A helical binder on this site has to cover exposed hydrophobic side chains on a β-sheet while accommodating the charged residues and loops around them. Burying nonpolar surface is favorable, but a polar group that loses its water needs a new partner. The target is the small ribosomal subunit protein bS6 from a Nitrospirota bacterium, and the binder is a 93-residue minibinder.

Target sequence: MPVALYESVFIIHPSTSDDDVNAIIERVREIIAKPGGNVVHVETWGRKKLAYEVKKQRKGNYVLLNYEGGSGVVQELERNFRLMDSVLKFMTIKVDPRIGVLRPHAPSAEGGAAAAPAAEGAPRPEAAVS

Starting design: SKEYKKQIKKLKKLAKKYSKGSKSPNWKKIFKLIDKLEKIDPKSPKAPKKFRKAIKHLSKIYLYAGLSPKHFREIKTFIMMKLVVVVPQDNDD

The two are predicted to dock like this:
């Protein structure tokens, strides 16, 4: 098993525009790709009410991210999250490979090609979520 | 806190809803998992490890006890998105 599958959830400042949220996501894709990782799935959940105040905010823009790589990819991603003032909080888990990525819209034919083995890095920017 | 307990109550309602529509085994294990989540102090520095452990247990229920992919994803997402609260993530920058 040369790679592992991860899931990160991160919360972006609620006043961040949709364009800036997308720019953050594109930067995240680059951060993951640089050390050899591969983004498998991205979901933007929009602005959600937080369970409690985070850095003086009661709402946040939620993004869910599935990606593959070694532990160095996770370390680099989380290092960058700490440097991003607009990222209020993040949490990463290692996904059991027997489970894989559970997408909300499984029947997409375009998505199927992007689910290639971990050695194939082909990010899919079309993941629509809500 | 009151808000954390409010979210735990919502998660219990979600699990009850799912348990009515499914004879999926181990709903008792899911309710036990939720009871453990309720006892977490979400502002503790130890809370992230406890949330990861809870998700690992939920994954075992999915793999070995017949929890549907839909229910697994929704409960996992609820834990990660609604129950995980801020703790200091790094030094003061």
């Amino acid at each position: 098993m040369p790679v592992a599958l991860y899931e990160s959830v991160f919360i972006i400042h609620p006043s961040t525009s949709d364009d800036d949220v997308n720019a953050i996501i594109e930067r995240v894709r680059e951060i993951i790709a640089k050390p050899g990782g591969n983004v498998v799935h991205v979901e933007t959940w929009g602005r959600k009410k937080l369970a409690y105040e985070v850095k003086k905010q009661r709402k946040g823009n939620y993004v869910l991210l599935n990606y593959e790589g070694g532990s160095g990819v996770v370390q680099e991603l989380e290092r960058n999250f700490r440097l991003m003032d607009s990222v209020l909080k993040f949490m990463t888990i290692k996904v059991d490979p027997r489970i894989g990525v559970l997408r909300p819209h499984a029947p997409s034919a375009e998505g199927g090609a992007a689910a290639a083995p971990a050695a194939e890095g082909a990010p899919r920017p079309e993941a629509a979520v809500s | 806190s009151k808000e954390y307990k409010k979210q735990i109550k919502k998660l219990k309602k979600l699990a009850k809803k799912y348990s009515k529509g499914s004879k999926s085994p181990n709903w008792k294990k899911i309710f036990k998992l939720i009871d453990k989540l309720e006892k977490i102090d979400p502002k503790s520095p130890k809370a992230p490890k406890k949330f990861r452990k809870a998700i690992k247990h939920l994954s075992k229920i999915y793999l070995y006890a017949g929890l549907s992919p839909k229910h697994f994803r929704e409960i996992k997402t609820f834990i990660m998105m609604k129950l995980v609260v801020v703790v200091p993530q790094d030094n003061d920058d």

All structures and outcomes here are model predictions, and none has been tested experimentally.

At the start, binder helix 4 lies across the target's Val9, Trp45, Tyr62 and Met91, helix 3 reaches toward target Ile93 and Ile99, and helix 1 touches target Ala51. Each trial mutates the working design, the best one so far.

The first trial, R73E, is predicted to be neutral. Arg73, in binder helix 4, forms a salt bridge with target Glu43, hydrogen-bonds to the backbone of Leu102 and rests against Pro104. Glutamate touches Leu102 but brings its negative charge near target Glu7. The binder shifts and gains contacts with target Tyr52, which may offset the poorer electrostatics. Arg73 stays.

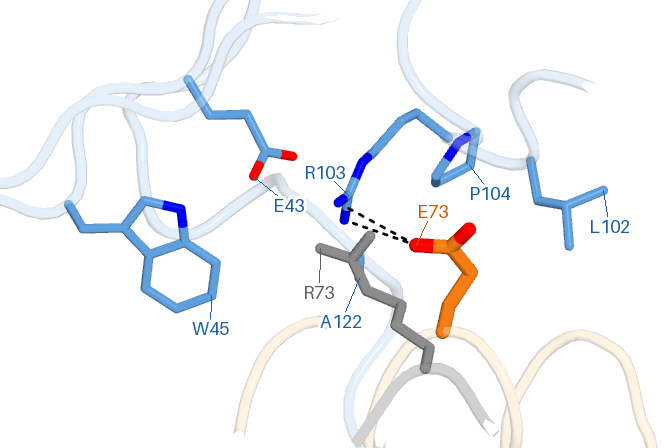
R73E, with the old side chain in gray, the new one in orange, and target residues including Glu43, Leu102 and Pro104 in blue. Throughout, dashed lines are the polar contacts of just the one model drawn; some don't hold up in repeat predictions, and the text doesn't count them.

S59L+V85Y comes out far behind in the prediction. Binder Ser59, in helix 3, only grazes target Ile99, while Val85, in helix 4, lies against target Tyr52 and shares a backbone hydrogen bond with it. The variant cannot be placed reliably on the target. Both new side chains are larger, so crowding is plausible, but neither can be singled out, and both are dropped.

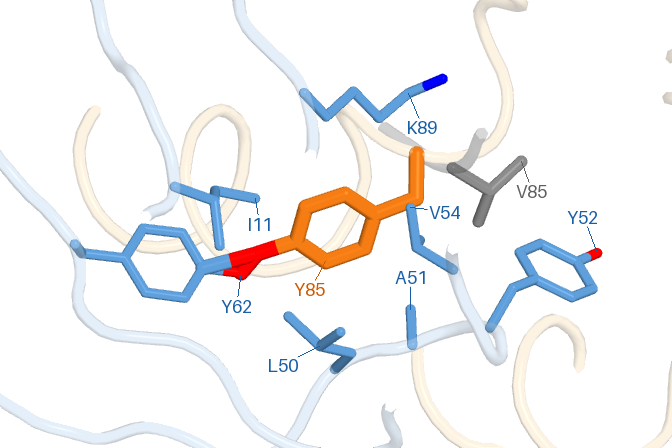
V85Y among target Ile11, Leu50, Ala51, Tyr52 and Val54.

With M80L, the modelled interaction gets stronger. Met80, in binder helix 4, touches target Val9 and Ile93; leucine keeps only Val9, and the binder shifts. The contacts do not explain the gain, though a less flexible hydrophobic side chain may cost less to immobilize on the sheet. Leu80 enters the working design.

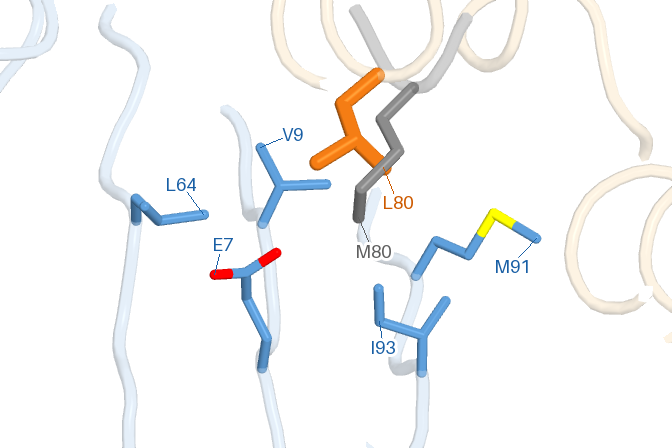
M80L with target Val9, Met91 and Ile93.

Q89R is predicted to be deleterious. Gln89, in a binder loop, lies against target Lys89 and Phe90 and hydrogen-bonds to the Phe90 backbone. Arginine gives up these contacts and sits near target Lys55. A neutral amide probably suits this lysine-flanked spot better than another positive charge, and Gln89 is retained.

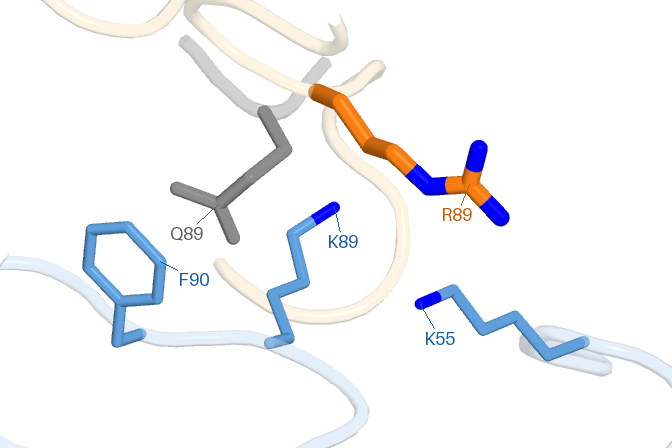
Q89R with target Lys55, Lys89 and Phe90.

F72I+L80D is far inferior by the score. In binder helix 4, Phe72 covers target Ile99 and Leu102, and Leu80 meets Val9. No dependable binding geometry emerges for the variant. Pressing a carboxylate against a hydrophobic sheet should be costly, but the loss of the aromatic ring may also contribute. Neither mutation is kept.

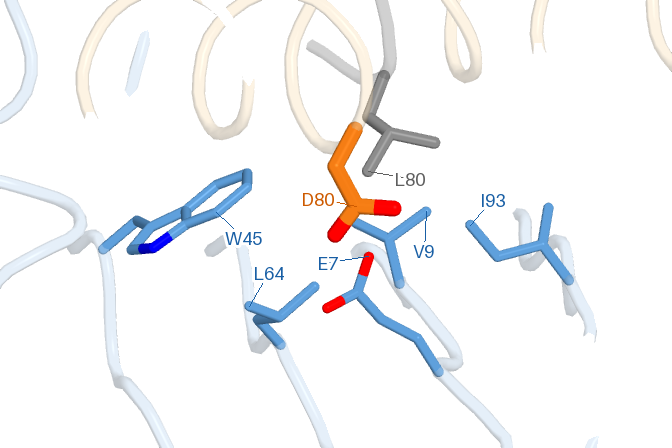
L80D, with the variant laid onto the earlier design's pose, near target Glu7, Val9, Trp45 and Ile93.

Y4F+I79M is predicted to bind more tightly. Binder Tyr4, in helix 1, has no persistent contact with the target, and phenylalanine just brushes target Ala51. Position 79, in helix 4, makes no lasting contact as either residue. Binder Val85 gains target Lys89, while Leu80 loses Val9. Removing a hydroxyl may suit the small nonpolar alanine, but the credit cannot be divided. Both mutations carry forward.

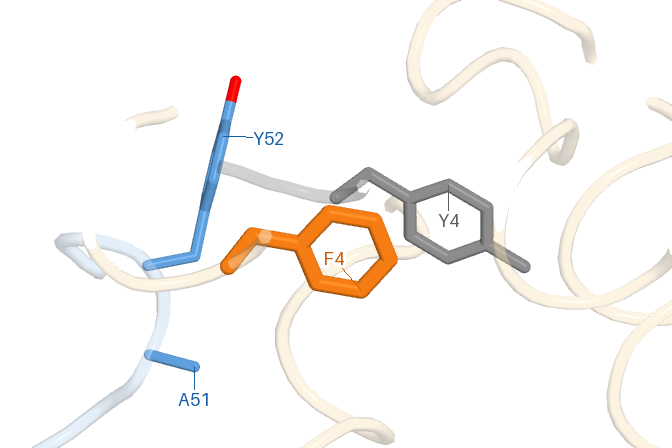
Y4F beside target Ala51 and Tyr52.

R52A makes the modelled interaction much weaker. Arg52, in binder helix 3, lies along target Met91 and hydrogen-bonds to the backbone of Thr92. Alanine is too short to do either, and new contacts from binder Val87 and Gln89 do not compensate. Arginine's long chain and polar tip seem useful along this strand, so it remains.

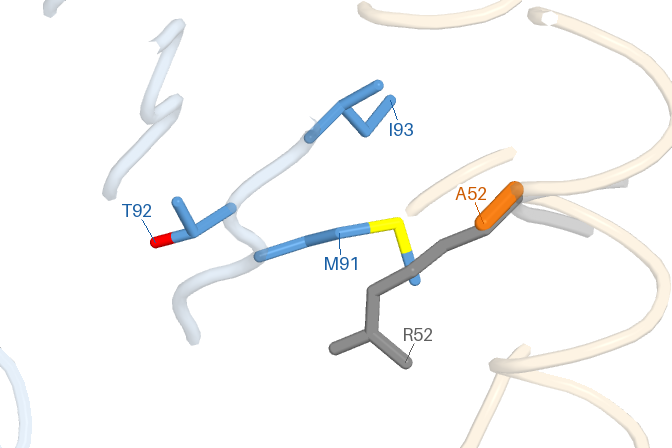
R52A with target Met91, Thr92 and Ile93.

I75L leaves the prediction about level. Neither side chain at this helix 4 position engages the target consistently, although binder Val85 loses its contact with target Lys89. Exchanging hydrophobic isomers away from the interface appears to matter little, and Ile75 stays.

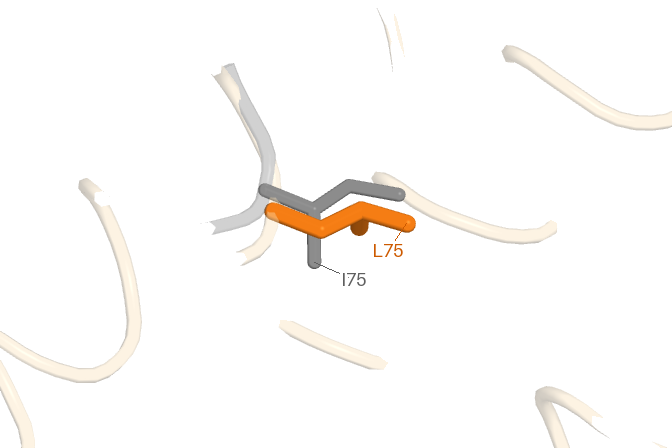
I75L, with no target residue close enough to be drawn.

S59P is predicted to be strongly deleterious. Serine's light touch on target Ile99 gives way to a complex that cannot be modelled with confidence. Proline lacks an amide hydrogen and probably distorts binder helix 3. Both substitutions tried here accompany large losses, suggesting little tolerance for changes in local shape, though leucine was never tested alone. Ser59 is kept.

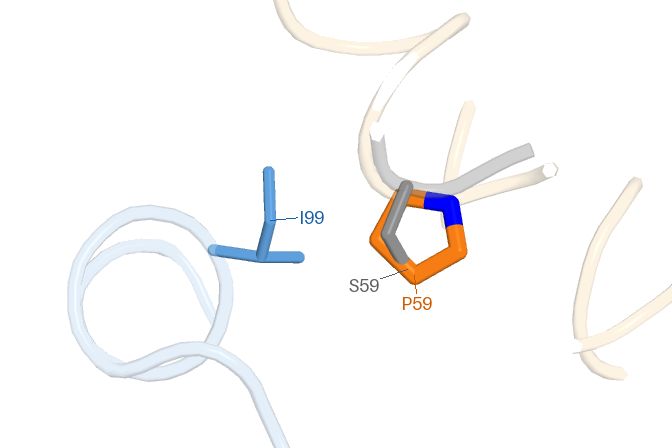
S59P near target Ile99.

Y62L+M81W comes out far behind in the prediction. Binder Tyr62, in helix 3, covers target Ile99 and Leu102, and leucine loses both. In helix 4, Met81 lies against target Trp45 and Lys48; tryptophan leaves Trp45, touches Lys48 and the target's Tyr62, and hydrogen-bonds to the Lys49 backbone. Binder Arg52 also loses its hydrogen bond. Uncovering the hydrophobic loop and wedging in a bulky ring could each hurt, and the pair is discarded.

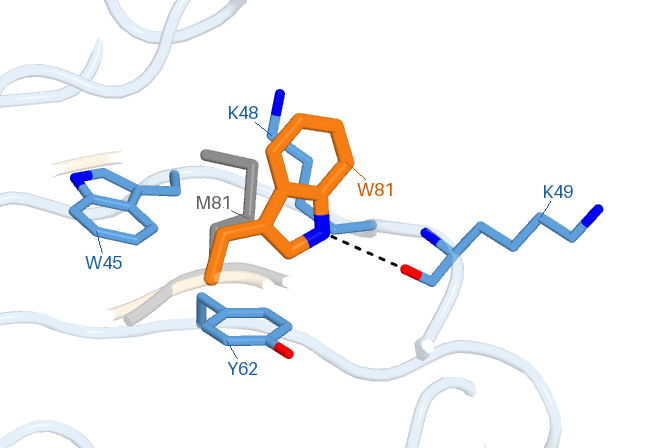
M81W with target Trp45, Lys48, Lys49 and Tyr62.

E3W is predicted to bind more weakly. Glu3, in binder helix 1, touches target Ala51. Tryptophan keeps that contact, hydrogen-bonds to the Ala51 backbone and reaches Tyr52, but binder Val85 loses Ala51. The ring may compete with helix 4 for this loop, and it removes a negative charge from the neighborhood of target Lys49. Glu3 stays.

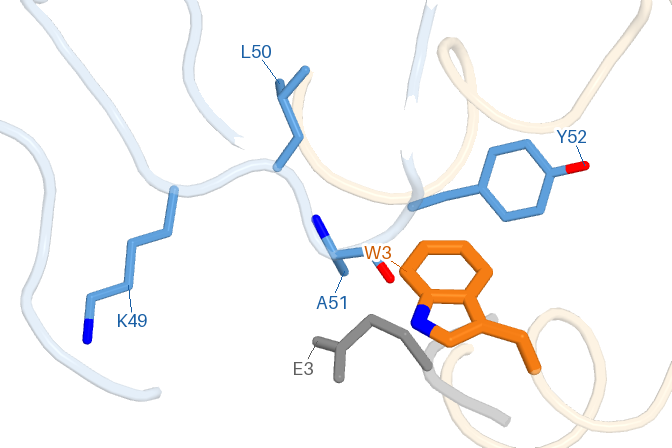
E3W beside target Lys49, Leu50, Ala51 and Tyr52.

R73K+V85Y is inferior by the score. In the working design, binder Arg73 runs along target Leu102, Arg103 and Pro104; lysine keeps only Leu102 of these but forms a salt bridge with Glu43. Binder Tyr85 gains target Ile11 and Leu50 and loses Lys89. Since even glutamate is tolerated at 73, and V85Y has now appeared in two unfavorable pairs, the tyrosine's bulk is the likelier cause, though it is not isolated. Neither is adopted.

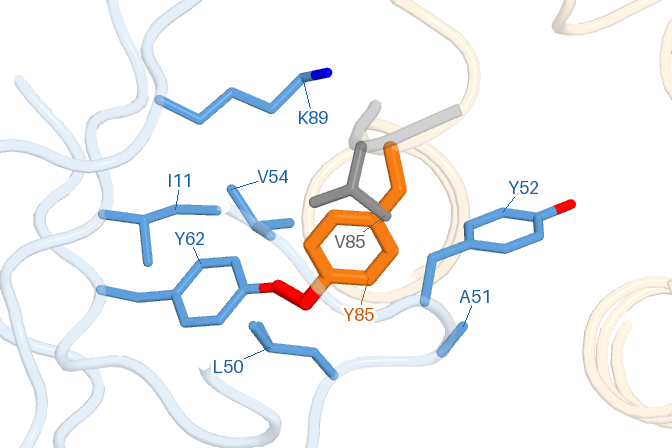
V85Y with target Ile11, Leu50, Tyr52, Val54 and Lys89.

Y64F is predicted to be neutral. Tyr64, in binder helix 3, hydrogen-bonds to target Arg98, which phenylalanine merely skims. The bond may be worth little because water can satisfy both partners. The working design keeps Tyr64.

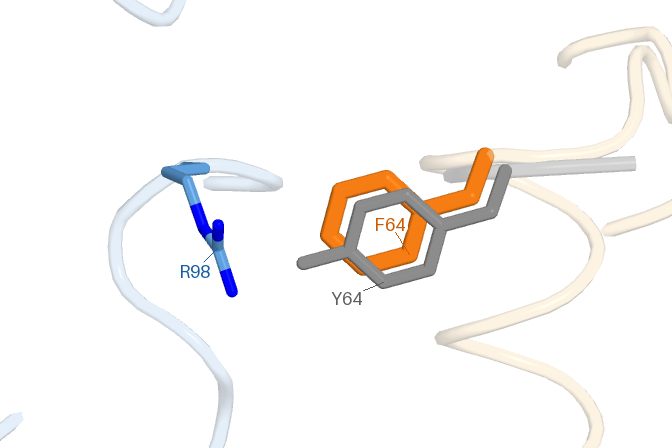
Y64F next to target Arg98.

Under F72Y+L80M, the modelled interaction weakens. Tyrosine at binder position 72 covers target Ile99 and Leu102 as phenylalanine does. Binder Leu80, now against target Trp45, becomes a methionine reaching Glu7, Val9 and Ile93. The result agrees with the earlier preference for leucine, although a hydroxyl beside the nonpolar loop residues could also be a cost. Both mutations are set aside.

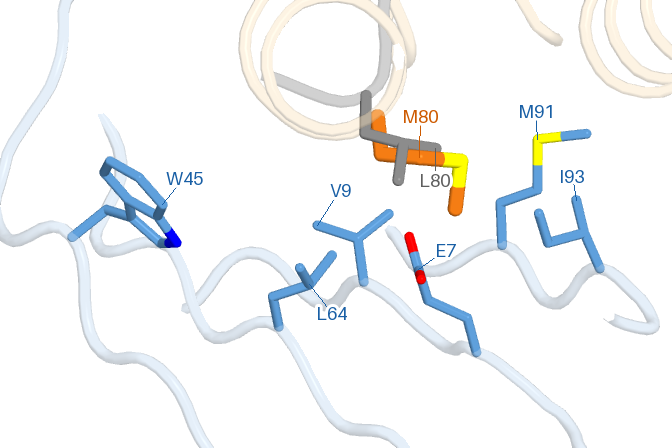
L80M among target Glu7, Val9, Trp45 and Ile93.

S24D+K82M comes out ahead in the prediction. Binder position 24, in a loop, stays clear of the target as either residue. Lys82, in helix 4, lightly touches target Lys49 and Ala51, whereas methionine makes no lasting contact. Helix 1 engages more closely, with Glu3 and Gln7 meeting target Lys49 and Phe4 settling on Ala51, while helix 3 loses some contacts. Relief of repulsion from Lys49 is a reasonable inference, but both mutations lower the binder's positive charge. They enter the working design together.

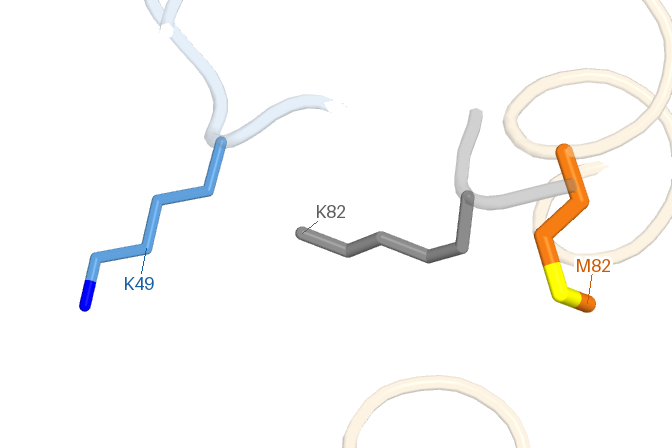
K82M near target Lys49.

K50L is predicted to be beneficial. Neither side chain at this binder helix 3 position holds a contact with the target, so the effect is presumably indirect. Binder Val86 gains target Tyr52, and binder Arg52 loses its hydrogen bond to Thr92, suggesting that this bond alone does not account for the arginine's value. The contacts leave the gain largely unexplained. Leu50 carries forward.

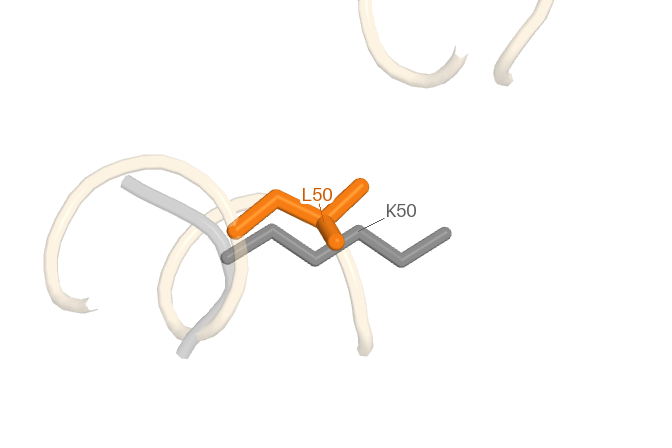
K50L, with no target residue near enough to be shown.

L83A produces essentially no change in the prediction. Both leucine and alanine at this binder helix 4 position touch target Met91. Binder Arg52 regains Met91 and its hydrogen bond to Thr92, while Leu80 loses Met91. Neighbors can apparently share the covering of this methionine in different ways. Leu83 stays.

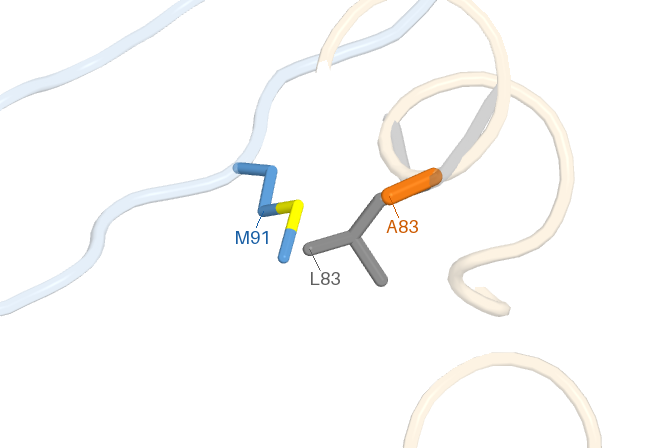
L83A against target Met91.

The best design overall carries Y4F+S24D+K50L+I79M+M80L+K82M. It is far superior to the start by the score, and its interface is predicted with confidence.

Final design: SKEFKKQIKKLKKLAKKYSKGSKDPNWKKIFKLIDKLEKIDPKSPKAPKLFRKAIKHLSKIYLYAGLSPKHFREIKTFMLMMLVVVVPQDNDD

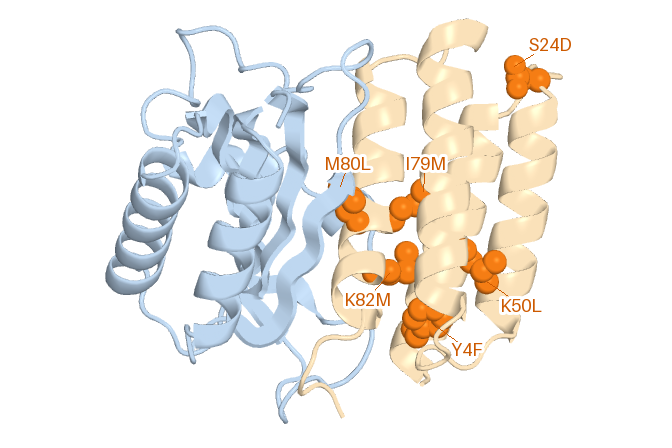
The final complex, with the target in pale blue, the binder in pale orange and the side chains that differ from the start as orange spheres.

For this target, the predictions favor medium-sized hydrophobic side chains along binder helix 4: Leu80, Met81 and Val84 over the sheet around target Val9, Trp45 and Met91, and Val85 against the loop bearing target Tyr52. Binder Tyr62 and Phe72 supply aromatic cover for target Ile99 and Leu102, and Phe4 meets target Ala51. The predictions also prefer a small serine at binder position 59, arginine over alanine at 52, glutamate over tryptophan at 3 and a neutral amide at 89, while 64, 73, 75 and 83 tolerate some change.

They disfavor proline within helix 3 and positive charge near target Lys55. On the evidence of paired mutations only, they also argue against a lysine beside target Lys49, an acid at binder position 80 and bulky aromatics at 81 or 85.